Student: The target is a peptidyl-prolyl cis-trans isomerase from the Terrabacteria group: MKIIKFEIILKDGKKMQAELFPELAPISVENFVNLIKNKYFDGLIFHRVIKDFMIQGGGMDVKMNEKGGLEPIKGEFSINGWNKNATNLKHLPGVLSMARTNDMNSATSQFFIVTGDASFLDGQYASFGKLSNEESLKIALEISNCETTTHDYHDDVPTEPIIIETMNLI

The starting binder is a nanobody: QVQLQESGGGLVQAGGSLRLSCTTSGFISNIFQVSWFRQAPGEEREFVGRIKTKDGSTRYADSVKGRFTISRDNAKNTFYLQMNSLKTEDTAVYYCAAQDYITISLYWGQGTQVTVSS

Co-folded model of the target and the binder:
């Protein structure tokens, strides 16, 4: 299966390596690769982290303002009629998937990295990649366990911002 | 998608009690937490409290802590806000909001008026 490799470099120097699967989710992967190339994620945070579940980011800055400026993409998952390549990646630890609203075609830049068994999401969200190694998964797990607070109507917000310095295709 | 309906608002004397209900429907298995907010005229919407569906853990704003309690009844798909020792400054429209597991936005109810008279 064809893969595209990239890295997420955090402001504290930690690095997660991941692989994208364009044959499973071509629209989501193309969108994400373009965002990486355009440095869209630079300075954005993981703004929502939940122990034993996932870390979510890619849409909010350190002040909890939405960056925006993107067109939504089609949701590449079974309840939206997507059945290309028969089987999506199951939402197991290390999987990357696109966040969305209740509109199945509303994803733009927000994504999540699964840190626990989230297979109940299968068929409802577009899984499009996976962390490449155990070291990267360990970093995501550490983030999911950080101290959190409430900011306005957002819960599960890290008390110390987890900042994406940049992402690079590799 | 999730739909929410608040009920139980009304007029109550200071020092009294009132219980609000938030009935949920739709994809209710995807609800990660339910929150209560309130908004007095000319004010911004204010957080009151929330309950997480997985473990039942709660958090409350300091202004209501010890007086308000959030609970749920899984059989009725309903969340409750029990308001005790009510004060005139608790007068507001009260909203429930649901957050699913992977969310960019909240699902909001229509709100219910609570008026606390002196």
């Amino acid at each position: 299966m064809k893969i595209i490799k990239f890295e997420i470099i955090l402001k504290d120097g930690k690095k997660m390596q991941a692989e994208l699967f364009p044959e499973l989710a071509p629209i989501s992967v193309e969108n994400f690769v373009n965002l990486i190339k355009n440095k869209y994620f630079d300075g954005l945070i993981f703004h929502r982290v939940i122990k034993d579940f996932m870390i979510q980011g890619g849409g909010m800055d350190v002040k909890m303002n939405e960056k925006g400026g993107l067109e939504p993409i089609k949701g590449e998952f079974s309840i939206n009629g997507w059945n290309k390549n028969a089987t999506n990646l199951k939402h197991l630890p290390g999987v990357l998937s696109m966040a969305r609203t209740n509109d199945m075609n509303s994803a733009t830049s927000q994504f999540f990295i699964v840190t626990g068994d989230a297979s109940f999401l299968d068929g409802q969200y577009a899984s499009f990649g996976k962390l490449s190694n155990e070291e990267s998964l360990k970093i995501a797990l550490e983030i999911s366990n950080c101290e959190t607070t409430t900011h306005d109507y957002h819960d599960d917000v890290p008390t110390e911002p987890i900042i994406i310095e940049t992402m690079n295709l590799i | 998608q999730v739909q929410l309906q608040e009920s139980g608002g009304g007029l109550v004397q200071a020092g009294g009690s009132l219980r609000l209900s938030c009935t949920t429907s739709g994809f209710i298995s995807n609800i990660f937490q339910v929150s209560w907010f309130r908004q007095a005229p000319g004010e911004e919407r204010e957080f009151v409290g929330r309950i997480k569906t997985k473990d039942g853990s709660t958090r409350y704003a300091d202004s209501v802590k010890g007086r308000f309690t959030i609970s749920r009844d899984n059989a009725k798909n309903t969340f409750y806000l029990q308001m005790n020792s009510l004060k005139t400054e608790d007068t507001a429209v009260y909203y429930c909001a649901a957050q699913d597991y992977i969310t960019i936005s909240l699902y909001w109810g229509q709100g219910t008026q609570v008026t606390v008279s002196s």

How does it sit?

Tutor: Every structure and outcome here is computed, with no experimental confirmation. Numbering is sequential along each chain, not by antibody convention. In the binder's CDR3, Ile102 nestles among target Phe53, Met54, Ala99, Phe112 and Tyr125. In CDR2, Arg50 and Lys52 form salt bridges with target Asp155 and Asp156.

Student: Binder Tyr101 rests on target Phe53 and Phe120, and binder Ile104 on target Arg100, Thr101 and Gln110. With tyrosine 101 to phenylalanine and isoleucine 104 to leucine, is binding tightened or loosened?

Tutor: Loosened, by the look of the prediction. Phe101 keeps its predecessor's contacts, but Leu104 retains only target Gln110, so leucine's different branching may be responsible.

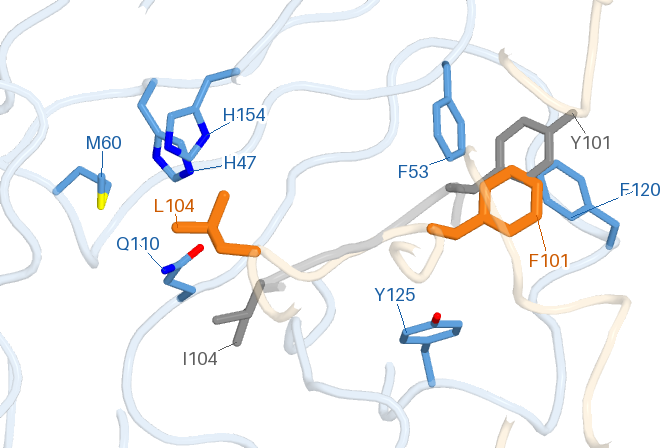
Isoleucine 104 to leucine and tyrosine 101 to phenylalanine, old side chains gray and new orange, with target Phe53, Gln110 and Phe120 in blue. Only one of the repeated predictions is pictured each time, with dashes for its possible hydrogen bonds; the description keeps to bonds found in a majority of the models.

Student: Binder Arg50 pairs with target Asp155, while Ser105 grazes target Thr101 and Leu106 meets target Tyr153. Does binding survive arginine 50 to tyrosine, serine 105 to histidine and leucine 106 to methionine intact?

Tutor: No, predicted binding weakens sharply. No reliable pose emerges, so the loss of arginine's charge is only a suspect.

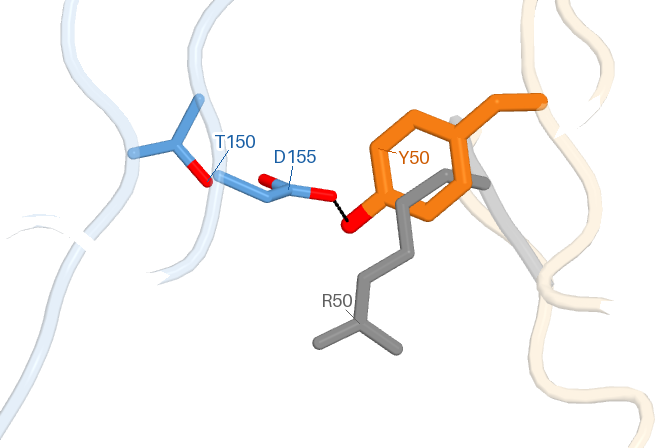
Arginine 50 to tyrosine, near target Thr150 and Asp155.

Student: Binder Asp100 skims target Arg48 and Tyr125, and Ile104 still lies against target Arg100, Thr101 and Gln110. With aspartate 100 to leucine and isoleucine 104 to threonine, would binding get stronger?

Tutor: Yes, it is expected to, making this the best design so far. Leu100 leans on target Asn102, and Thr104 forms a backbone-to-backbone hydrogen bond with target Arg100. The smaller threonine may let the chains approach, though either replacement could contribute.

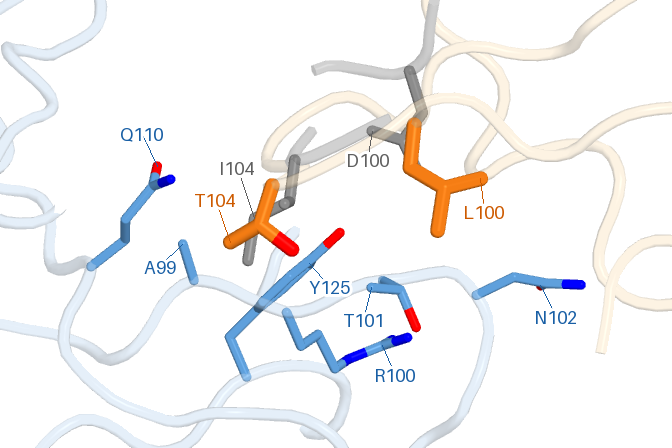
Isoleucine 104 to threonine and aspartate 100 to leucine, near target Arg100 and Asn102.

Student: Binder Tyr101 touches target Phe53 and Phe120, and Thr103's backbone hydrogen-bonds to target Gln56. Is the mutant with tyrosine 101 to aspartate and threonine 103 to isoleucine an improvement?

Tutor: No, a large predicted regression, without a trustworthy pose. A carboxylate probably suits that aromatic patch poorly, and isoleucine may crowd the loop.

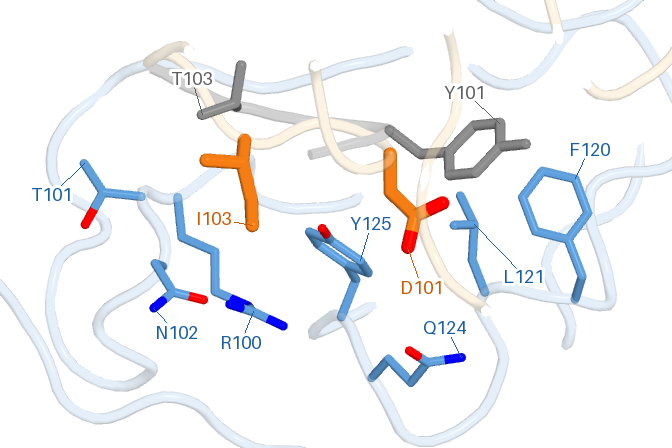
Threonine 103 to isoleucine and tyrosine 101 to aspartate, near target Arg100 and Phe120.

Student: Binder Gln99 brushes target Arg48, and Leu100 meets target Asn102. Do glutamine 99 to tyrosine and leucine 100 to isoleucine tighten or loosen binding?

Tutor: Seemingly neither, as modelled, so neither is kept. Tyr99 hydrogen-bonds to target Arg48 and Ile100 shifts onto target Arg100, yet the new contacts bring no evident gain.

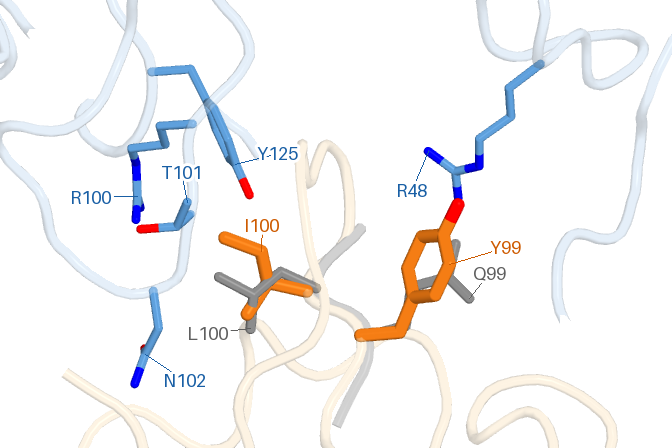
Leucine 100 to isoleucine and glutamine 99 to tyrosine, near target Arg48 and Arg100.

Student: Binder Asn30 now hydrogen-bonds to target Tyr125, and Thr103's backbone to target Gln56. Does binding survive asparagine 30 to serine and threonine 103 to glycine?

Tutor: Yes, and it is predicted to improve, so both carry forward. Ser30 only grazes target Gln124, but Gly103 keeps the backbone bond. Binder Ile102 gains contact with target Leu121 and a backbone bond to target Arg100, suggesting glycine lets the loop settle.

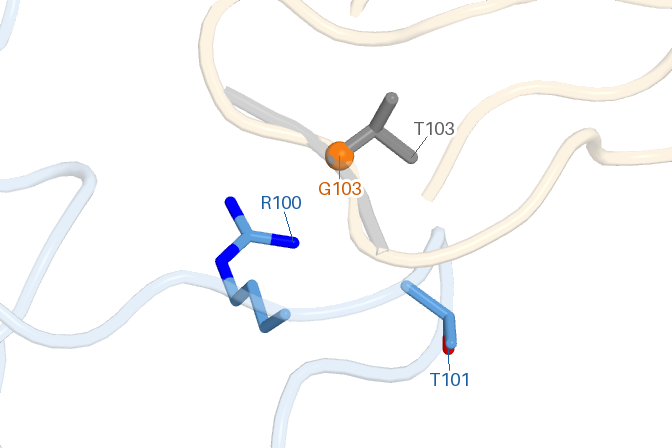
Threonine 103 to glycine, near target Arg100 and Thr101.

Student: Binder Gln33 skims target Asp155, Ser57 has no lasting contact, and Leu106 meets target Tyr153. Would glutamine 33 to lysine, serine 57 to aspartate and leucine 106 to phenylalanine strengthen binding?

Tutor: No, computed binding weakens instead. Lys33 gains a salt bridge to target Asp155, but binder Arg59 loses its hydrogen bond to target Tyr153's backbone. Phenylalanine's bulk, or added negative charge facing an acidic region, may outweigh the bridge.

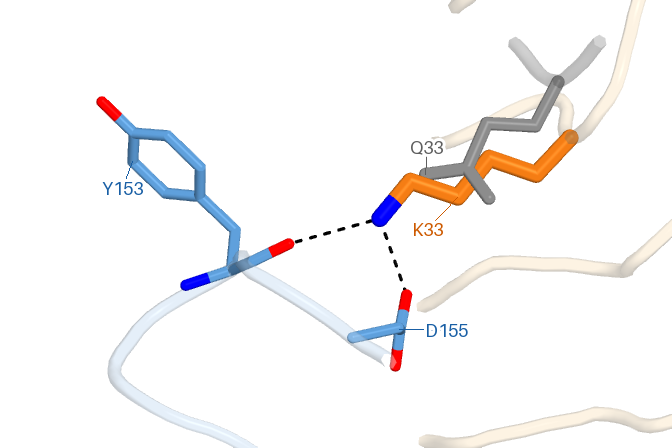
Glutamine 33 to lysine, near target Tyr153 and Asp155.

Student: Binder Gln33 and Gln99 just reach target Asp155 and Arg48 respectively, while Lys54 has no regular partner. Do glutamine 33 to lysine, lysine 54 to arginine and glutamine 99 to leucine represent an improvement?

Tutor: Yes, a predicted improvement, and the best design so far. Lys33 pairs with target Asp155 and hydrogen-bonds to target Tyr153's backbone. Binder Arg54 and Leu99 make only glancing contacts, so charge pairing is a plausible cause, though not an isolated one.

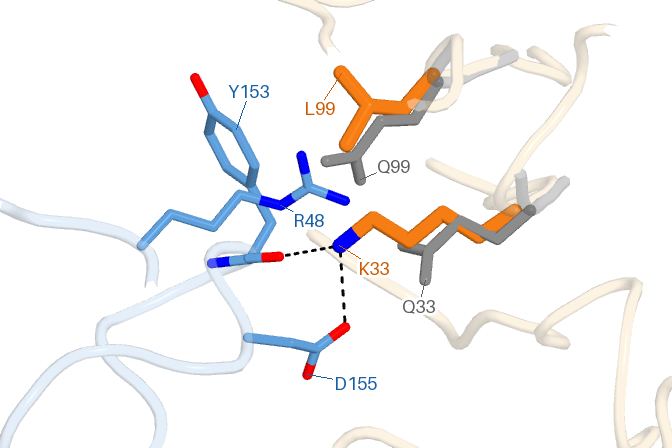
Glutamine 33 to lysine and glutamine 99 to leucine, near target Arg48, Tyr153 and Asp155.

Student: Binder Gly103 bonds through its backbone to target Gln56, and Ser105 brushes target Thr101. With glycine 103 to histidine and serine 105 to leucine, is binding tightened or loosened?

Tutor: Greatly loosened, the prediction suggests. His103 hydrogen-bonds to target Arg100, Thr101, Asn102 and Tyr125, and Leu105 rests on target Thr101. But the bond to target Gln56 goes, and binder Ile102 leaves target Leu121. The bulk probably displaces the loop.

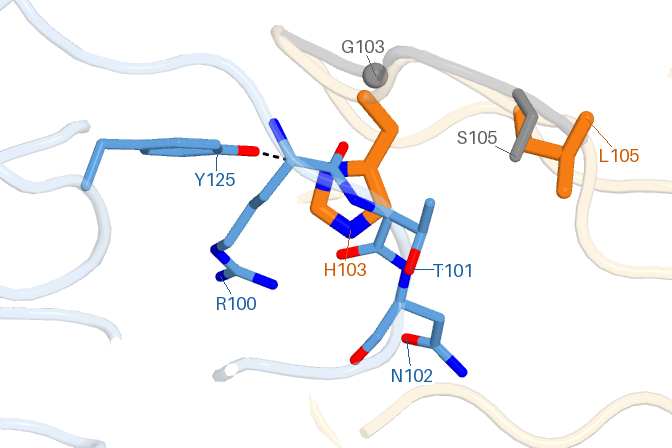
Glycine 103 to histidine and serine 105 to leucine, near target Thr101 and Tyr125.

Student: Binder Phe32 lies against target Arg48 and Ile50, and Tyr107 against target Asn102. Does binding survive phenylalanine 32 to methionine and tyrosine 107 to tryptophan intact?

Tutor: No, modelled binding weakens severely. Met32 loses target Ile50, while Trp107 still touches target Asn102. The phenylalanine ring may fit better, though tryptophan's size could also hurt.

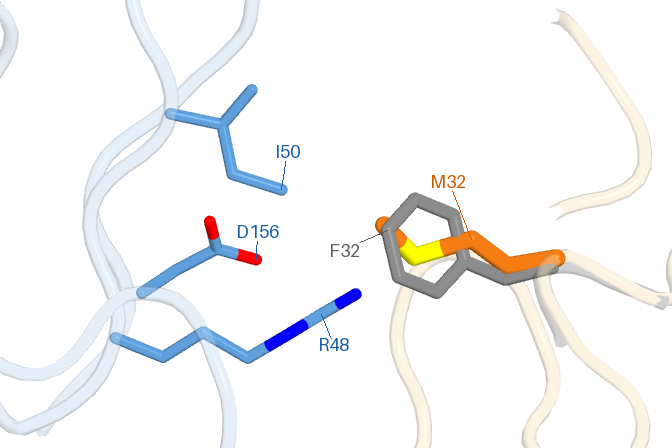
Phenylalanine 32 to methionine, near target Arg48 and Ile50.

Student: Binder Ser30 and Arg54 graze target Gln124 and Phe120 respectively, and Leu106 meets target Tyr153. Would serine 30 to arginine, arginine 54 to alanine and leucine 106 to glutamine strengthen binding?

Tutor: No, it is expected to weaken instead. Arg30 hydrogen-bonds to target Gln124 but approaches target Arg100, and Gln106 hardly reaches target Tyr153. Charge repulsion and lost packing are both plausible.

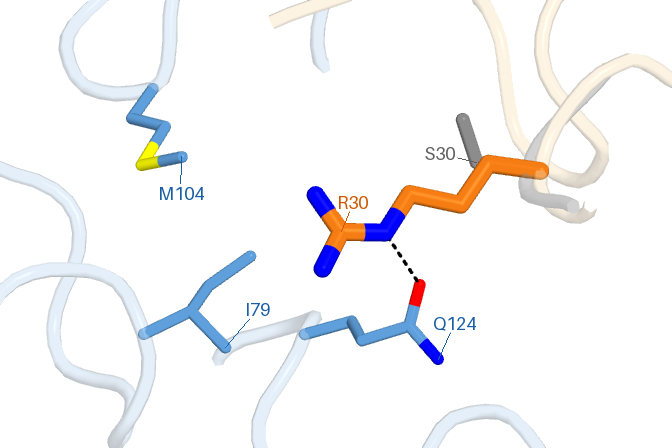
Serine 30 to arginine, near target Ile79, Met104 and Gln124.

Student: Binder Lys33 and Lys52 pair with target Asp155 and Asp156. Is the mutant with lysine 33 to serine and lysine 52 to arginine an improvement?

Tutor: No; predicted binding is neither better nor worse, and the lysines stay. Ser33 loses contact, but Arg52 bridges both target aspartates, perhaps compensating.

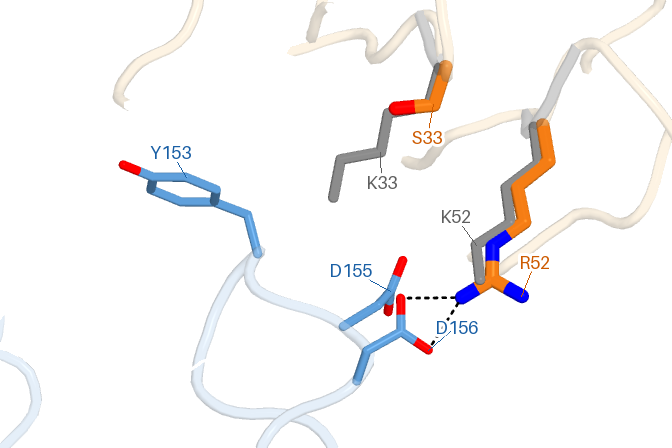
Lysine 52 to arginine and lysine 33 to serine, near target Asp155 and Asp156.

Student: Binder Ile28 has no consistent partner, Lys33 holds target Tyr153 and Asp155, and Arg54 skims target Phe120. Do isoleucine 28 to threonine, lysine 33 to serine and arginine 54 to serine tighten or loosen binding?

Tutor: They loosen it greatly, as computed. Thr28 hydrogen-bonds to target Arg100 and Asn102, but binder Phe32 leaves target Arg48, and Ser33 loses its grip. A shifted CDR1 and an uncompensated salt bridge loss may both matter.

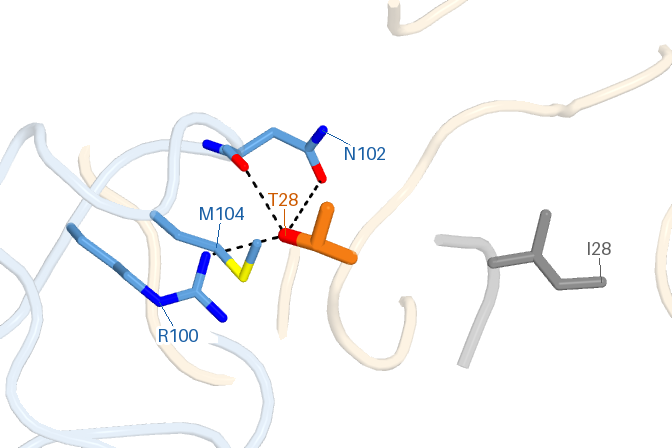
Isoleucine 28 to threonine, with the old binder overlaid on the new pose, near target Arg100, Asn102 and Met104.

Student: Binder Arg54 and Ser105 brush target Phe120 and Thr101 respectively, and Tyr107 meets target Asn102. Does binding survive arginine 54 to aspartate, serine 105 to glutamate and tyrosine 107 to threonine?

Tutor: Yes, about intact in the prediction, though none is kept. Thr107 still meets target Asn102, and Glu105 rests on target Thr101, near the like-charged target Glu66. These positions seem tolerant, unless opposing effects cancel.

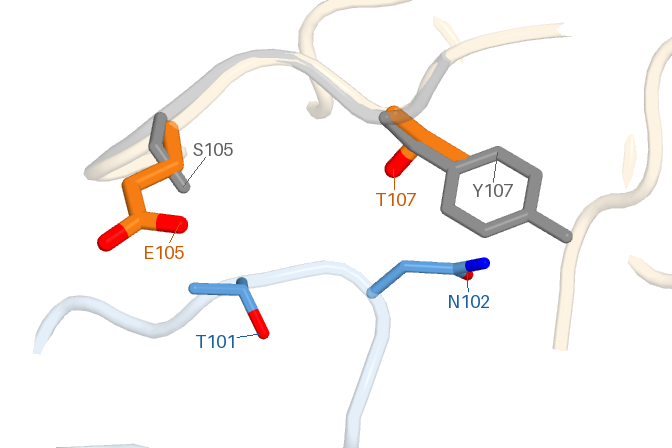
Serine 105 to glutamate and tyrosine 107 to threonine, near target Thr101 and Asn102.

Student: Binder Leu100 and Leu106 lean on target Asn102 and Tyr153 respectively. Would leucine 100 to glutamine and leucine 106 to phenylalanine strengthen binding?

Tutor: No, predicted binding weakens instead. Gln100 hydrogen-bonds to target Asn102's backbone, and Phe106 stays on target Tyr153. Both Phe106 mutants lose binder Arg59's bond to that tyrosine's backbone, hinting that the ring disturbs this region.

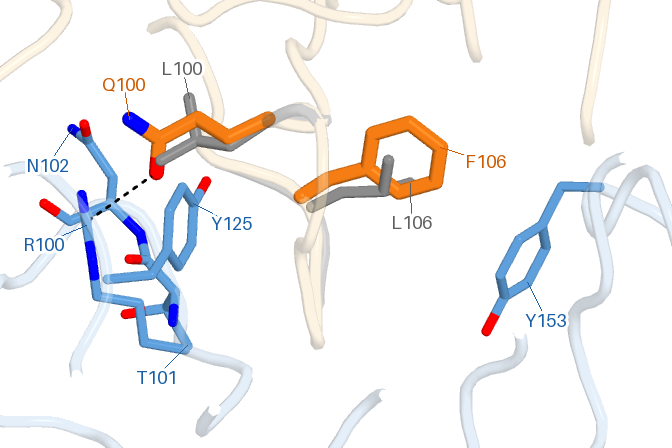
Leucine 100 to glutamine and leucine 106 to phenylalanine, near target Asn102 and Tyr153.

Student: Which design is best overall?

Tutor: The one that gains Ser30, Lys33, Arg54, Leu99, Leu100, Gly103 and Thr104. Its interface is confidently modelled, and its predicted binding is far better than at the start: QVQLQESGGGLVQAGGSLRLSCTTSGFISSIFKVSWFRQAPGEEREFVGRIKTRDGSTRYADSVKGRFTISRDNAKNTFYLQMNSLKTEDTAVYYCAALLYIGTSLYWGQGTQVTVSS

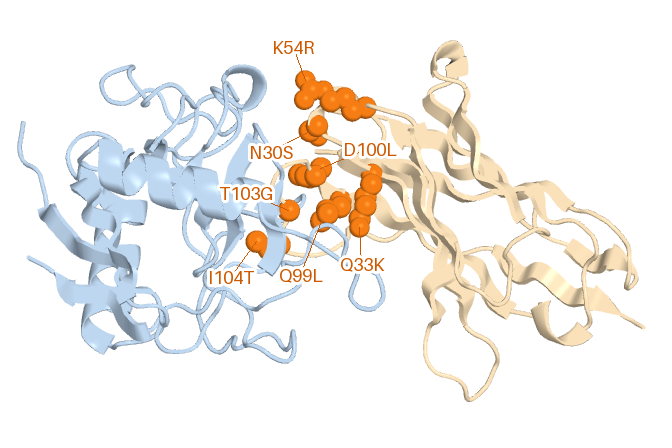
The final complex, target pale blue and binder pale orange, with side chains that differ from the start as orange spheres.

Student: What does this target want from a binder?

Tutor: The predictions favor a closely fitting CDR3: hydrophobic Ile102, never varied, in the pocket around target Phe53, an aromatic at 101, and glycine at 103 and threonine at 104 making backbone bonds. Leucines seem to suit binder positions 100 and 106, and phenylalanine position 32. They also favor positive side chains at binder 33, 50, 52 and 59, facing target Asp155 and Asp156.

Since replacements come in groups, individual blame is inferred. The predictions argue against negative charge at binder 101, bulk at 103, arginine at 30, phenylalanine at 106, and removing a salt bridge without supplying another.